The target was the bacterial putative redox-active disulfide protein 2.

Target sequence: MLFKKKARCNGASEQGESKIEEKGIYVLGSGCAKCNSLEENVKEALACLNIKEEVKHIRDFTLIAAMGVMTTPALVIDNKVVSYGKVLTTDECVQLIKNSRG

Starting nanobody, numbered sequentially along the chain: DVQLVESGGGLVQPGGSLRLSCAASGFTESIRAWGWFRQAPGKEREFIGAIDAVDGSTYYEVSEKGRFTISRDNSKNTLYLQMNSLRPEDTAVYYCAAMAARQNGTLEMYWGQGTLVTVSS

Co-folded model of the target and the binder:
């Protein structure tokens, strides 16, 4: 049985713990220019906040579809889609990270 | 122009089976992934599963426990959902969704209008 509800429900070895359902910071998109720009701005925002955390770029189309986002690029922070369809500025990313982690 | 049309919904008794269809038309860019969601009254939309339109691999929500199978017929541009061992909790509006790449490489999700499935004795 495959299981993916909680990121911490770690009985799932090869279930691969859904990357998006684990707490973390994810950029969803095909790897296009807008997706890469968003990823860069998220990384800059983390640096501004002194947060050492990896930004994971998810390109798997079925995983992206599973999140039900309307468009990419999209940003997921700690299991919540916080933005889609736009390239957030670094300042916007800082605010969204603070709101999600604060 | 883009259209996803679900069909095959209806009333079915617990333990029964139902096959839903989703016909796609009007897509100028190739579909990259498409799949099924459902929404029961008063609940959030729930992902069921999706198929990668290029390599045919499938991904399912674990909680459905293998009762549902997604397949496609590329010659008819149609996606199917085979639902077996239906339970009253499966009562919902079932939505077909397709993700297509735009010219600039971003992805966009398109949704059908839904087909109602009622599981009741």
């Amino acid at each position: 049985m495959l299981f993916k509800k909680k990121a911490r429900c770690n009985g799932a070895s090869e279930q691969g713990e859904s990357k998006i359902e684990e707490k973390g910071i994810y950029v969803l998109g095909s790897g296009c220019a807008k997706c890469n720009s968003l990823e860069e701005n998220v990384k800059e925002a983390l640096a501004c906040l002194n947060i050492k955390e990896e930004v994971k770029h998810i390109r798997d189309f079925t995983l992206i579809a599973a999140m039900g986002v309307m468009t990419t690029p999209a940003l997921v922070i700690d299991n919540k889609v916080v933005s889609y369809g736009k390239v957030l500025t670094t300042d916007e990313c800082v605010q969204l990270i603070k709101n999600s982690r604060g | 122009d883009v259209q996803l049309v679900e069909s095959g919904g209806g009333l079915v008794q617990p333990g029964g089976s139902l096959r839903l269809s989703c016909a796609a038309s009007g897509f100028t860019e190739s579909i990259r992934a498409w799949g099924w969601f459902r929404q029961a009254p008063g609940k959030e939309r729930e992902f069921i599963g999706a198929i990668d339109a290029v390599d045919g691999s499938t991904y399912y929500e674990v909680s459905e426990k293998g009762r549902f199978t997604i397949s496609r017929d590329n010659s008819k541009n149609t996606l199917y959902l085979q639902m077996n061992s239906l339970r009253p909790e499966d009562t919902a509006v079932y939505y077909c969704a397709a993700m297509a790449a735009r010219q600039n490489g971003t992805l966009e999700m398109y949704w059908g209008q839904g087909t109602l499935v009622t599981v009741s004795s």

All complexes described here were modelled, and the binding outcomes were predicted from them rather than measured.

## Mutant 1: M109E

The first swap, M109E, replaced a CDR3 methionine that lay against target A65 and M70 and shared a backbone hydrogen bond with M70. By the model, the mutant was far less likely to bind than the starting design, which remained the current lead. No reliable complex emerged, probably because a carboxylate is costly to strip of water beside two nonpolar side chains.

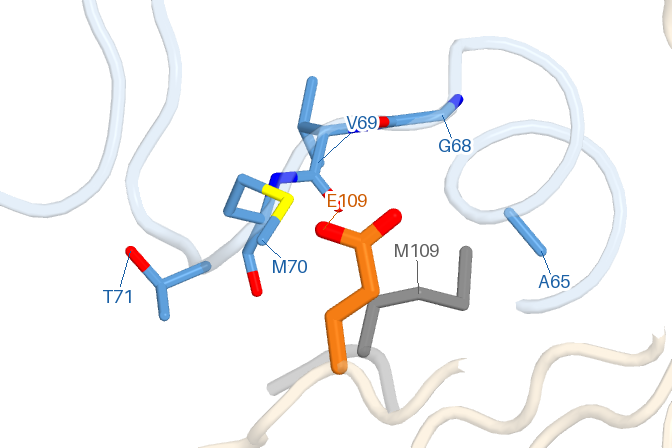
M109E overlaid on the earlier pose, with the old side chain gray, the new one orange, and target A65, G68, V69, M70 and T71 blue. These views use one predicted model apiece and draw its polar contacts as dashes; the description keeps to bonds found in a majority of the models.

## Mutant 2: L107V

L107V shortened a CDR3 residue that contacted target F61, I64 and T72 and hydrogen-bonded to T72 through its backbone. Binding became less likely in the prediction, and the nanobody could not be placed with confidence. Valine is also hydrophobic, but it branches closer to the backbone and may not have reached across all three target residues.

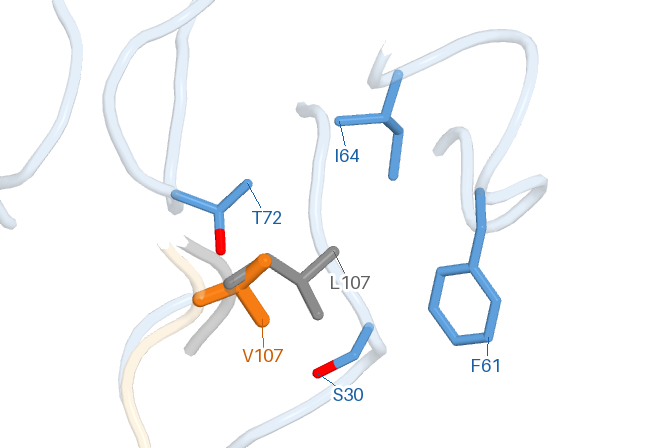
L107V overlaid on the earlier pose, with target S30, F61, I64 and T72.

## Mutant 3: G105P

In CDR3, G105 made a backbone hydrogen bond to target S30. With G105P, the model judged the nanobody much less likely to bind and gave no dependable pose. Proline lacks an amide hydrogen and restricts backbone angles, either of which could have upset the loop's approach to S30.

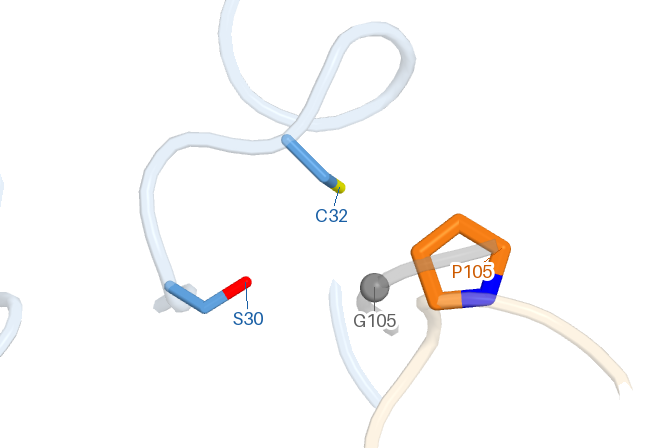
G105P superimposed on the earlier pose, beside target S30 and C32.

## Mutant 4: E108D

E108D removed one methylene from the CDR3 glutamate that rested on target T71. Although the charge was preserved, this mutant was predicted to be far less likely to bind. Its contacts could not be established, but the result suggested that reach mattered, since aspartate offers less aliphatic surface to lay against the threonine.

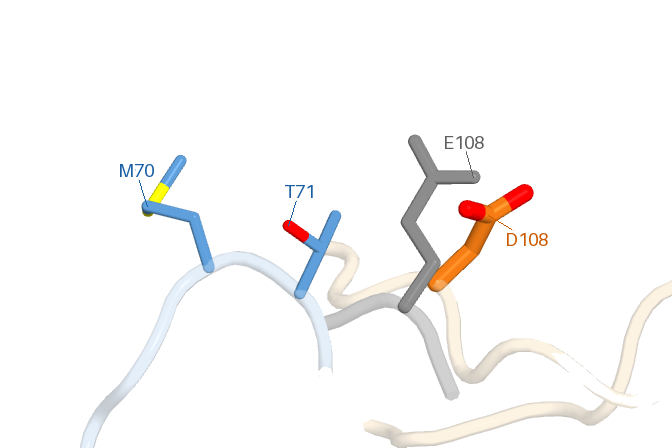
E108D overlaid on the earlier pose, with target M70 and T71.

## Mutant 5: D52T

The CDR2 swap D52T changed a residue that only grazed target F61 and T62. The modelled likelihood of binding fell sharply, and no trustworthy complex was obtained. Such slight contacts did not explain the size of the loss; the aspartate may instead have helped to shape its own loop.

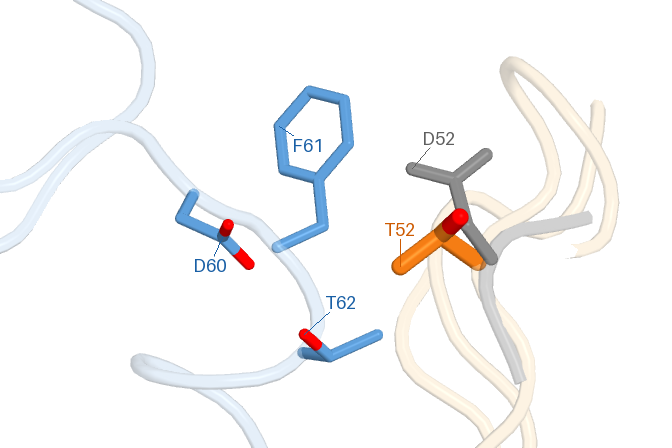
D52T laid onto the earlier pose, near target D60, F61 and T62.

## Mutant 6: M99E

M99E placed an acid where a CDR3 methionine had met I64 and A65 on a target helix. The model found the mutant far less likely to bind and could not settle on its position. As at binder position 109, the likely difficulty was a charge pressed against a hydrophobic surface.

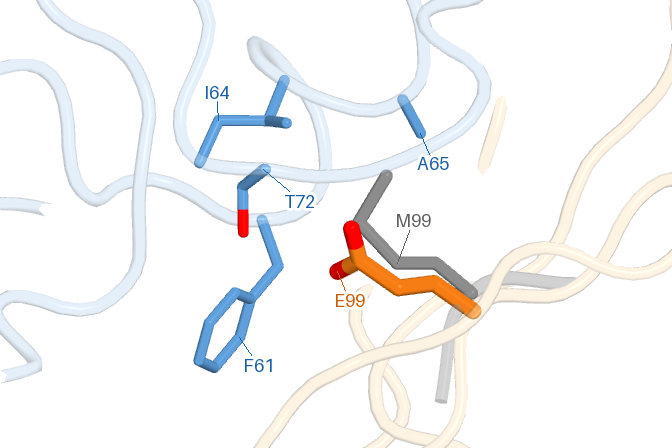
M99E overlaid on the earlier pose, with target F61, I64, A65 and T72.

## Mutant 7: T106Q

T106Q exchanged the CDR3 threonine that touched target T72 for a longer, more flexible polar residue. Binding was much less likely by the model, and the new contacts were uncertain. A compact, β-branched side chain may have helped to hold this stretch of the loop in position for the backbone hydrogen bonds of neighbouring L107.

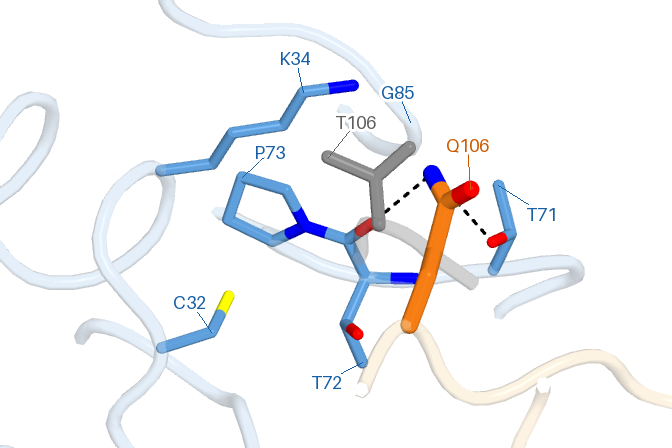
T106Q among target C32, K34, T71, T72, P73 and G85.

## Mutant 8: M109L

M109L put another hydrophobic residue at the binder position facing target A65 and M70. This mutant was also far less likely to bind, according to the model, and lacked a reliable pose. Hydrophobicity alone therefore seemed insufficient here. The slender, flexible chain of methionine may have fitted where the fork of leucine could not.

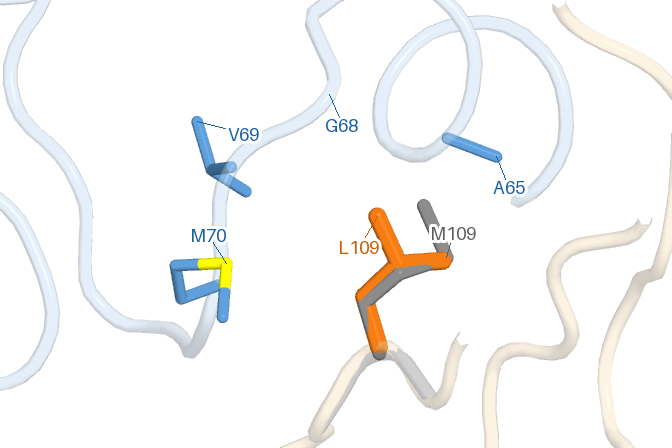
M109L superimposed on the earlier pose, with target A65, G68, V69 and M70.

## Mutant 9: G105N

G105N added a small polar side chain to the CDR3 residue whose backbone bonded to target S30. The model rated binding less likely, though the drop was smaller than with proline, and the starting design was still the current lead. Without a dependable complex the cause stayed unclear, although asparagine may have favored a different local turn.

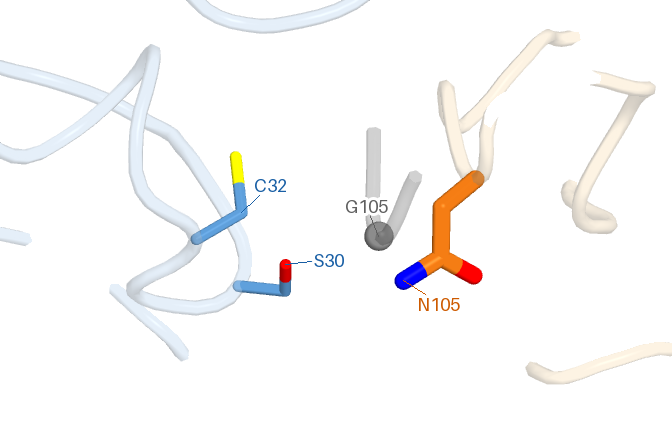
G105N laid onto the earlier pose, beside target S30 and C32.

## Mutant 10: V54G

V54G removed the side chain of a CDR2 valine that had no persistent contact with the target. The mutant was more likely to bind by the model and became the current lead. G54 made no stable contact either, while two framework contacts disappeared: binder F37 with target A66, and binder W111 with target M70. These changes did not account for the gain, which might have come from a more relaxed CDR2 turn.

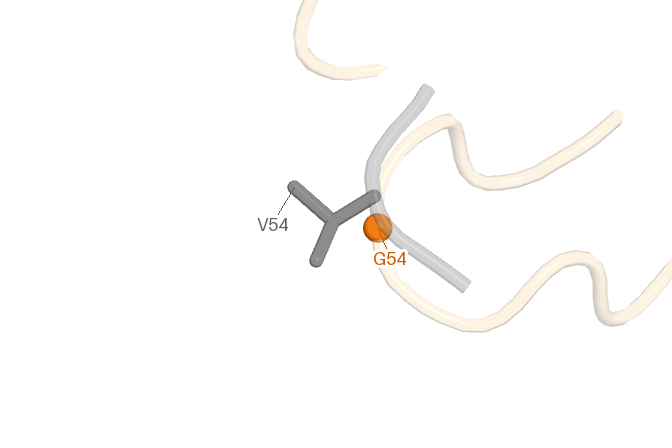
V54G, with no target residue near enough to be drawn.

## Mutant 11: A50Y and M99F

Two aromatic residues were introduced together into the lead carrying V54G. A50Y enlarged a CDR2 residue beside target T62, and M99F replaced the methionine that now touched target F61, I64 and A65. In the prediction, the pair made binding far less likely and left the pose uncertain. Either ring could have crowded the target helix, but their effects could not be separated.

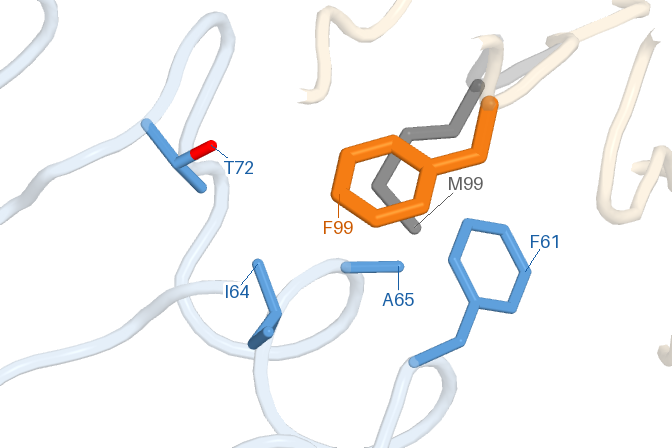
M99F with target F61, I64, A65 and T72.

## Mutant 12: R32S

R32S truncated the CDR1 arginine that lay against target F61. The resulting nanobody was much less likely to bind than the current lead, by the model, and was not placed convincingly. Arginine can cover an aromatic ring with its long chain and flat guanidinium group, and serine was probably too short to do so.

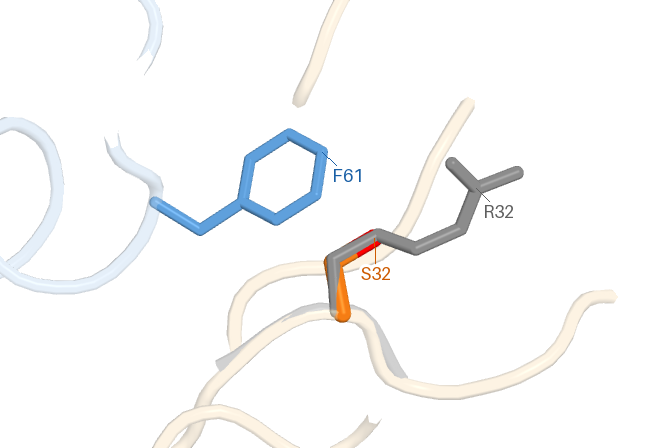
R32S overlaid on the earlier pose, next to target F61.

## Mutant 13: N104D

N104 in CDR3 made only glancing contact with target C32 and K34, and N104D gave it a negative charge with little change in shape. The model considered this mutant more likely to bind, so the swap was carried forward alongside V54G. D104 formed a salt bridge with K34, and binder T106 gained a contact with the same lysine. Unlike the acids tried at positions 99 and 109, this one had a positive partner, which plausibly explained the benefit.

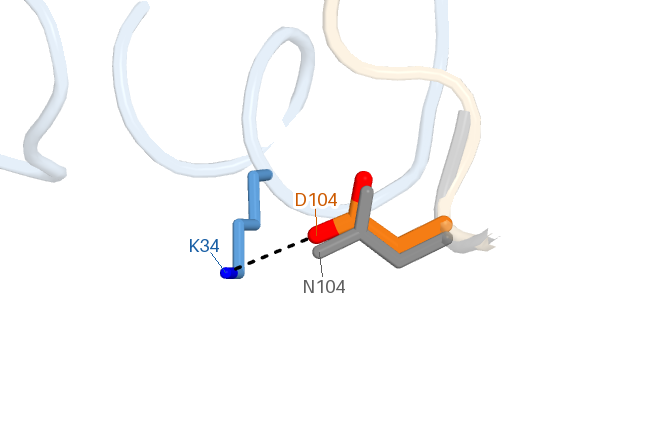
N104D beside target K34.

## Mutant 14: E29S and W34M

E29S and W34M altered two CDR1 residues, neither of which consistently touched the target. Together they made binding more likely in the model, and both entered the current lead. The new residues likewise stayed out of the interface, and binder A33 lost its contact with target T62. An indirect effect on the seating of CDR1 was possible, but the contacts offered no explanation, and neither swap could be credited alone.

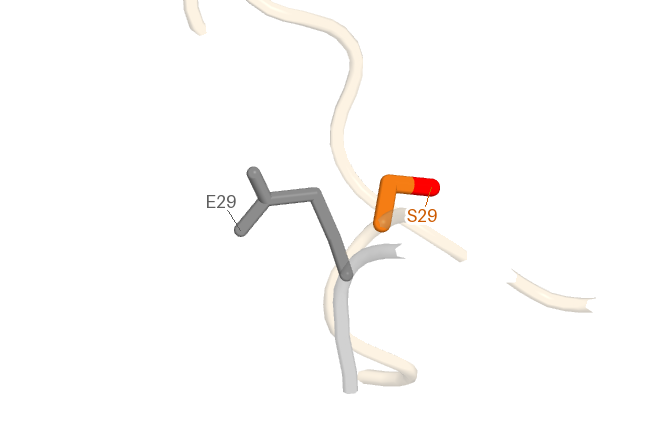
E29S, with no target residue close enough to appear.

## Mutant 15: M99L

M99L substituted leucine for the CDR3 methionine lying on target F61, I64 and A65. Predicted to be more likely to bind, the mutant took over as the current lead. L99 kept the contacts with F61 and I64 but gave up A65. Leucine may have suited this patch by staying nonpolar while having less flexibility to lose on binding. The same exchange had been unfavorable at position 109, suggesting that local shape decided its value.

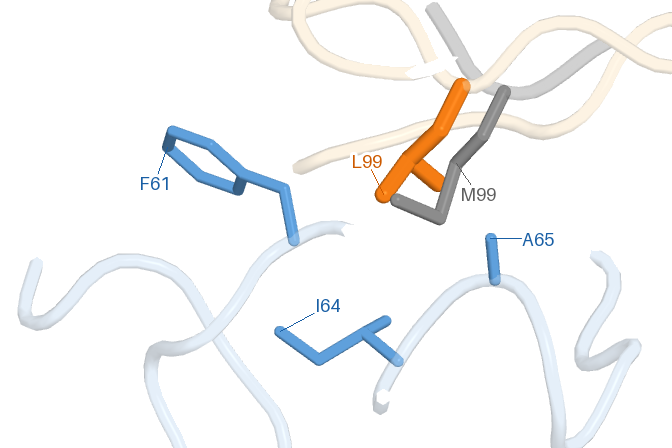
M99L with target F61, I64 and A65.

## Mutant 16: G56D

G56D added an acid at a CDR2 position with no lasting target contact. The mutant was about as likely to bind as the current lead, by the model, and was not retained. Although target R8 was nearby, D56 formed no stable interaction, so proximity to an opposite charge was apparently not enough.

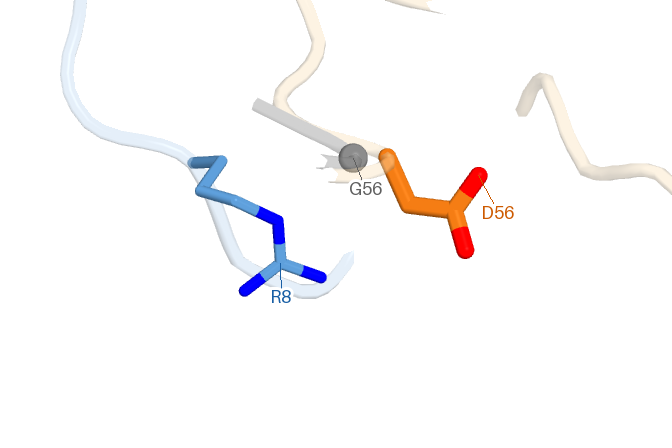
G56D near target R8.

## Mutant 17: G105E

G105E placed glutamate at the CDR3 position hydrogen-bonded to target S30. The modelled likelihood of binding was essentially unchanged, and the current lead kept its glycine. E105 preserved the backbone bond to S30 and added no new contact. Glycine was thus not indispensable, and the backbone interaction probably mattered more. Proline and asparagine had been tested in the starting design, so the intervening swaps may also have contributed to this tolerance.

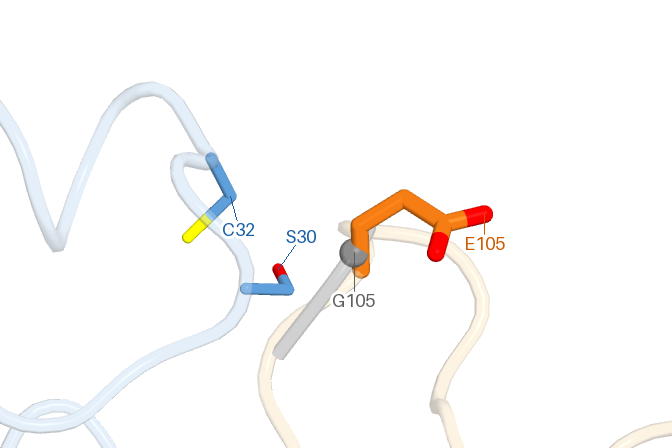
G105E beside target S30 and C32.

## Mutant 18: R102S and M109W

In CDR3, R102S removed an arginine that brushed target T71, while M109W enlarged the residue that contacted target A65 and M70. The model judged the double mutant far less likely to bind, and neither swap was kept.

S102 had no stable contact. W109 still touched A65 and M70, but a hydrogen bond to the backbone of target V69 replaced the backbone pairing with M70. The nanobody shifted: its F47 gained target A65, while its Y59, L99 and T106 lost target T62, I64 and K34, respectively. The bulky indole may have displaced the loop, though a contribution from R102S could not be excluded.

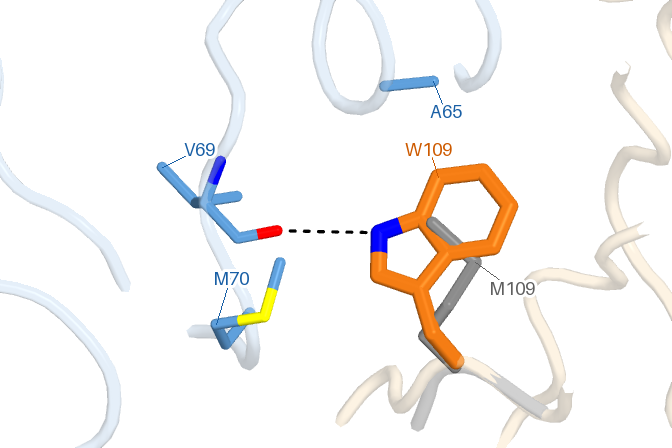
M109W with the old binder laid onto the new pose, beside target A65, V69 and M70.

## The final design and the target's preferences

Mutant 15 was the best design overall. It carried E29S, W34M, V54G, M99L and N104D, and by the model it was far more likely to bind than the starting nanobody, with a confidently predicted interface.

Final sequence: DVQLVESGGGLVQPGGSLRLSCAASGFTSSIRAMGWFRQAPGKEREFIGAIDAGDGSTYYEVSEKGRFTISRDNSKNTLYLQMNSLRPEDTAVYYCAALAARQDGTLEMYWGQGTLVTVSS

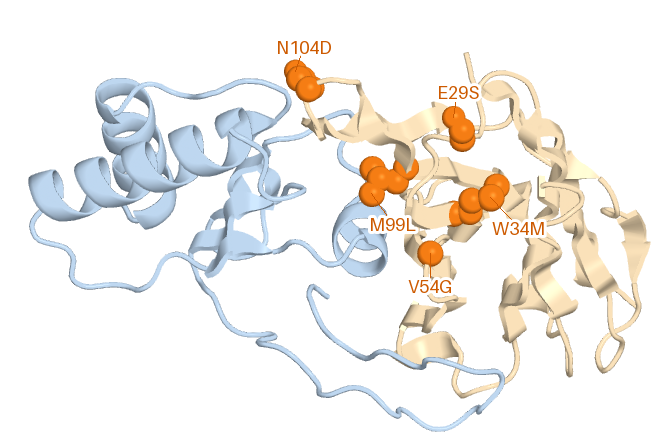
The final complex, with the target pale blue, the binder pale orange and the side chains that differ from the start as orange spheres.

The predictions favored a binder whose CDR3 backbone hydrogen-bonded to the target, through position 105 to S30, L107 to T72 and M109 to M70. Leucines at binder positions 99 and 107 covered target F61 and I64, and methionine was the preferred residue at 109. The same loop fared best with a compact threonine at 106, a full-length glutamate at 108 against target T71, and an aspartate at 104 to pair with target K34.

Outside CDR3, binder R32 and A33 lay on target F61, while binder F47, A50 and Y59 together covered the helical face formed by target T62, L63 and A66. Binder D55 formed a salt bridge with target R8, although no swap tested its value. Away from the contacts, the model favored glycine at 54 and the combination of S29 and M34.

The predictions disfavored acids at the hydrophobic positions 99 and 109, shorter side chains at 32, 107 and 108, proline or asparagine at 105, and threonine in place of D52. Added aromatic bulk at 50, 99 and 109 also fared poorly, though it was tested only in paired swaps.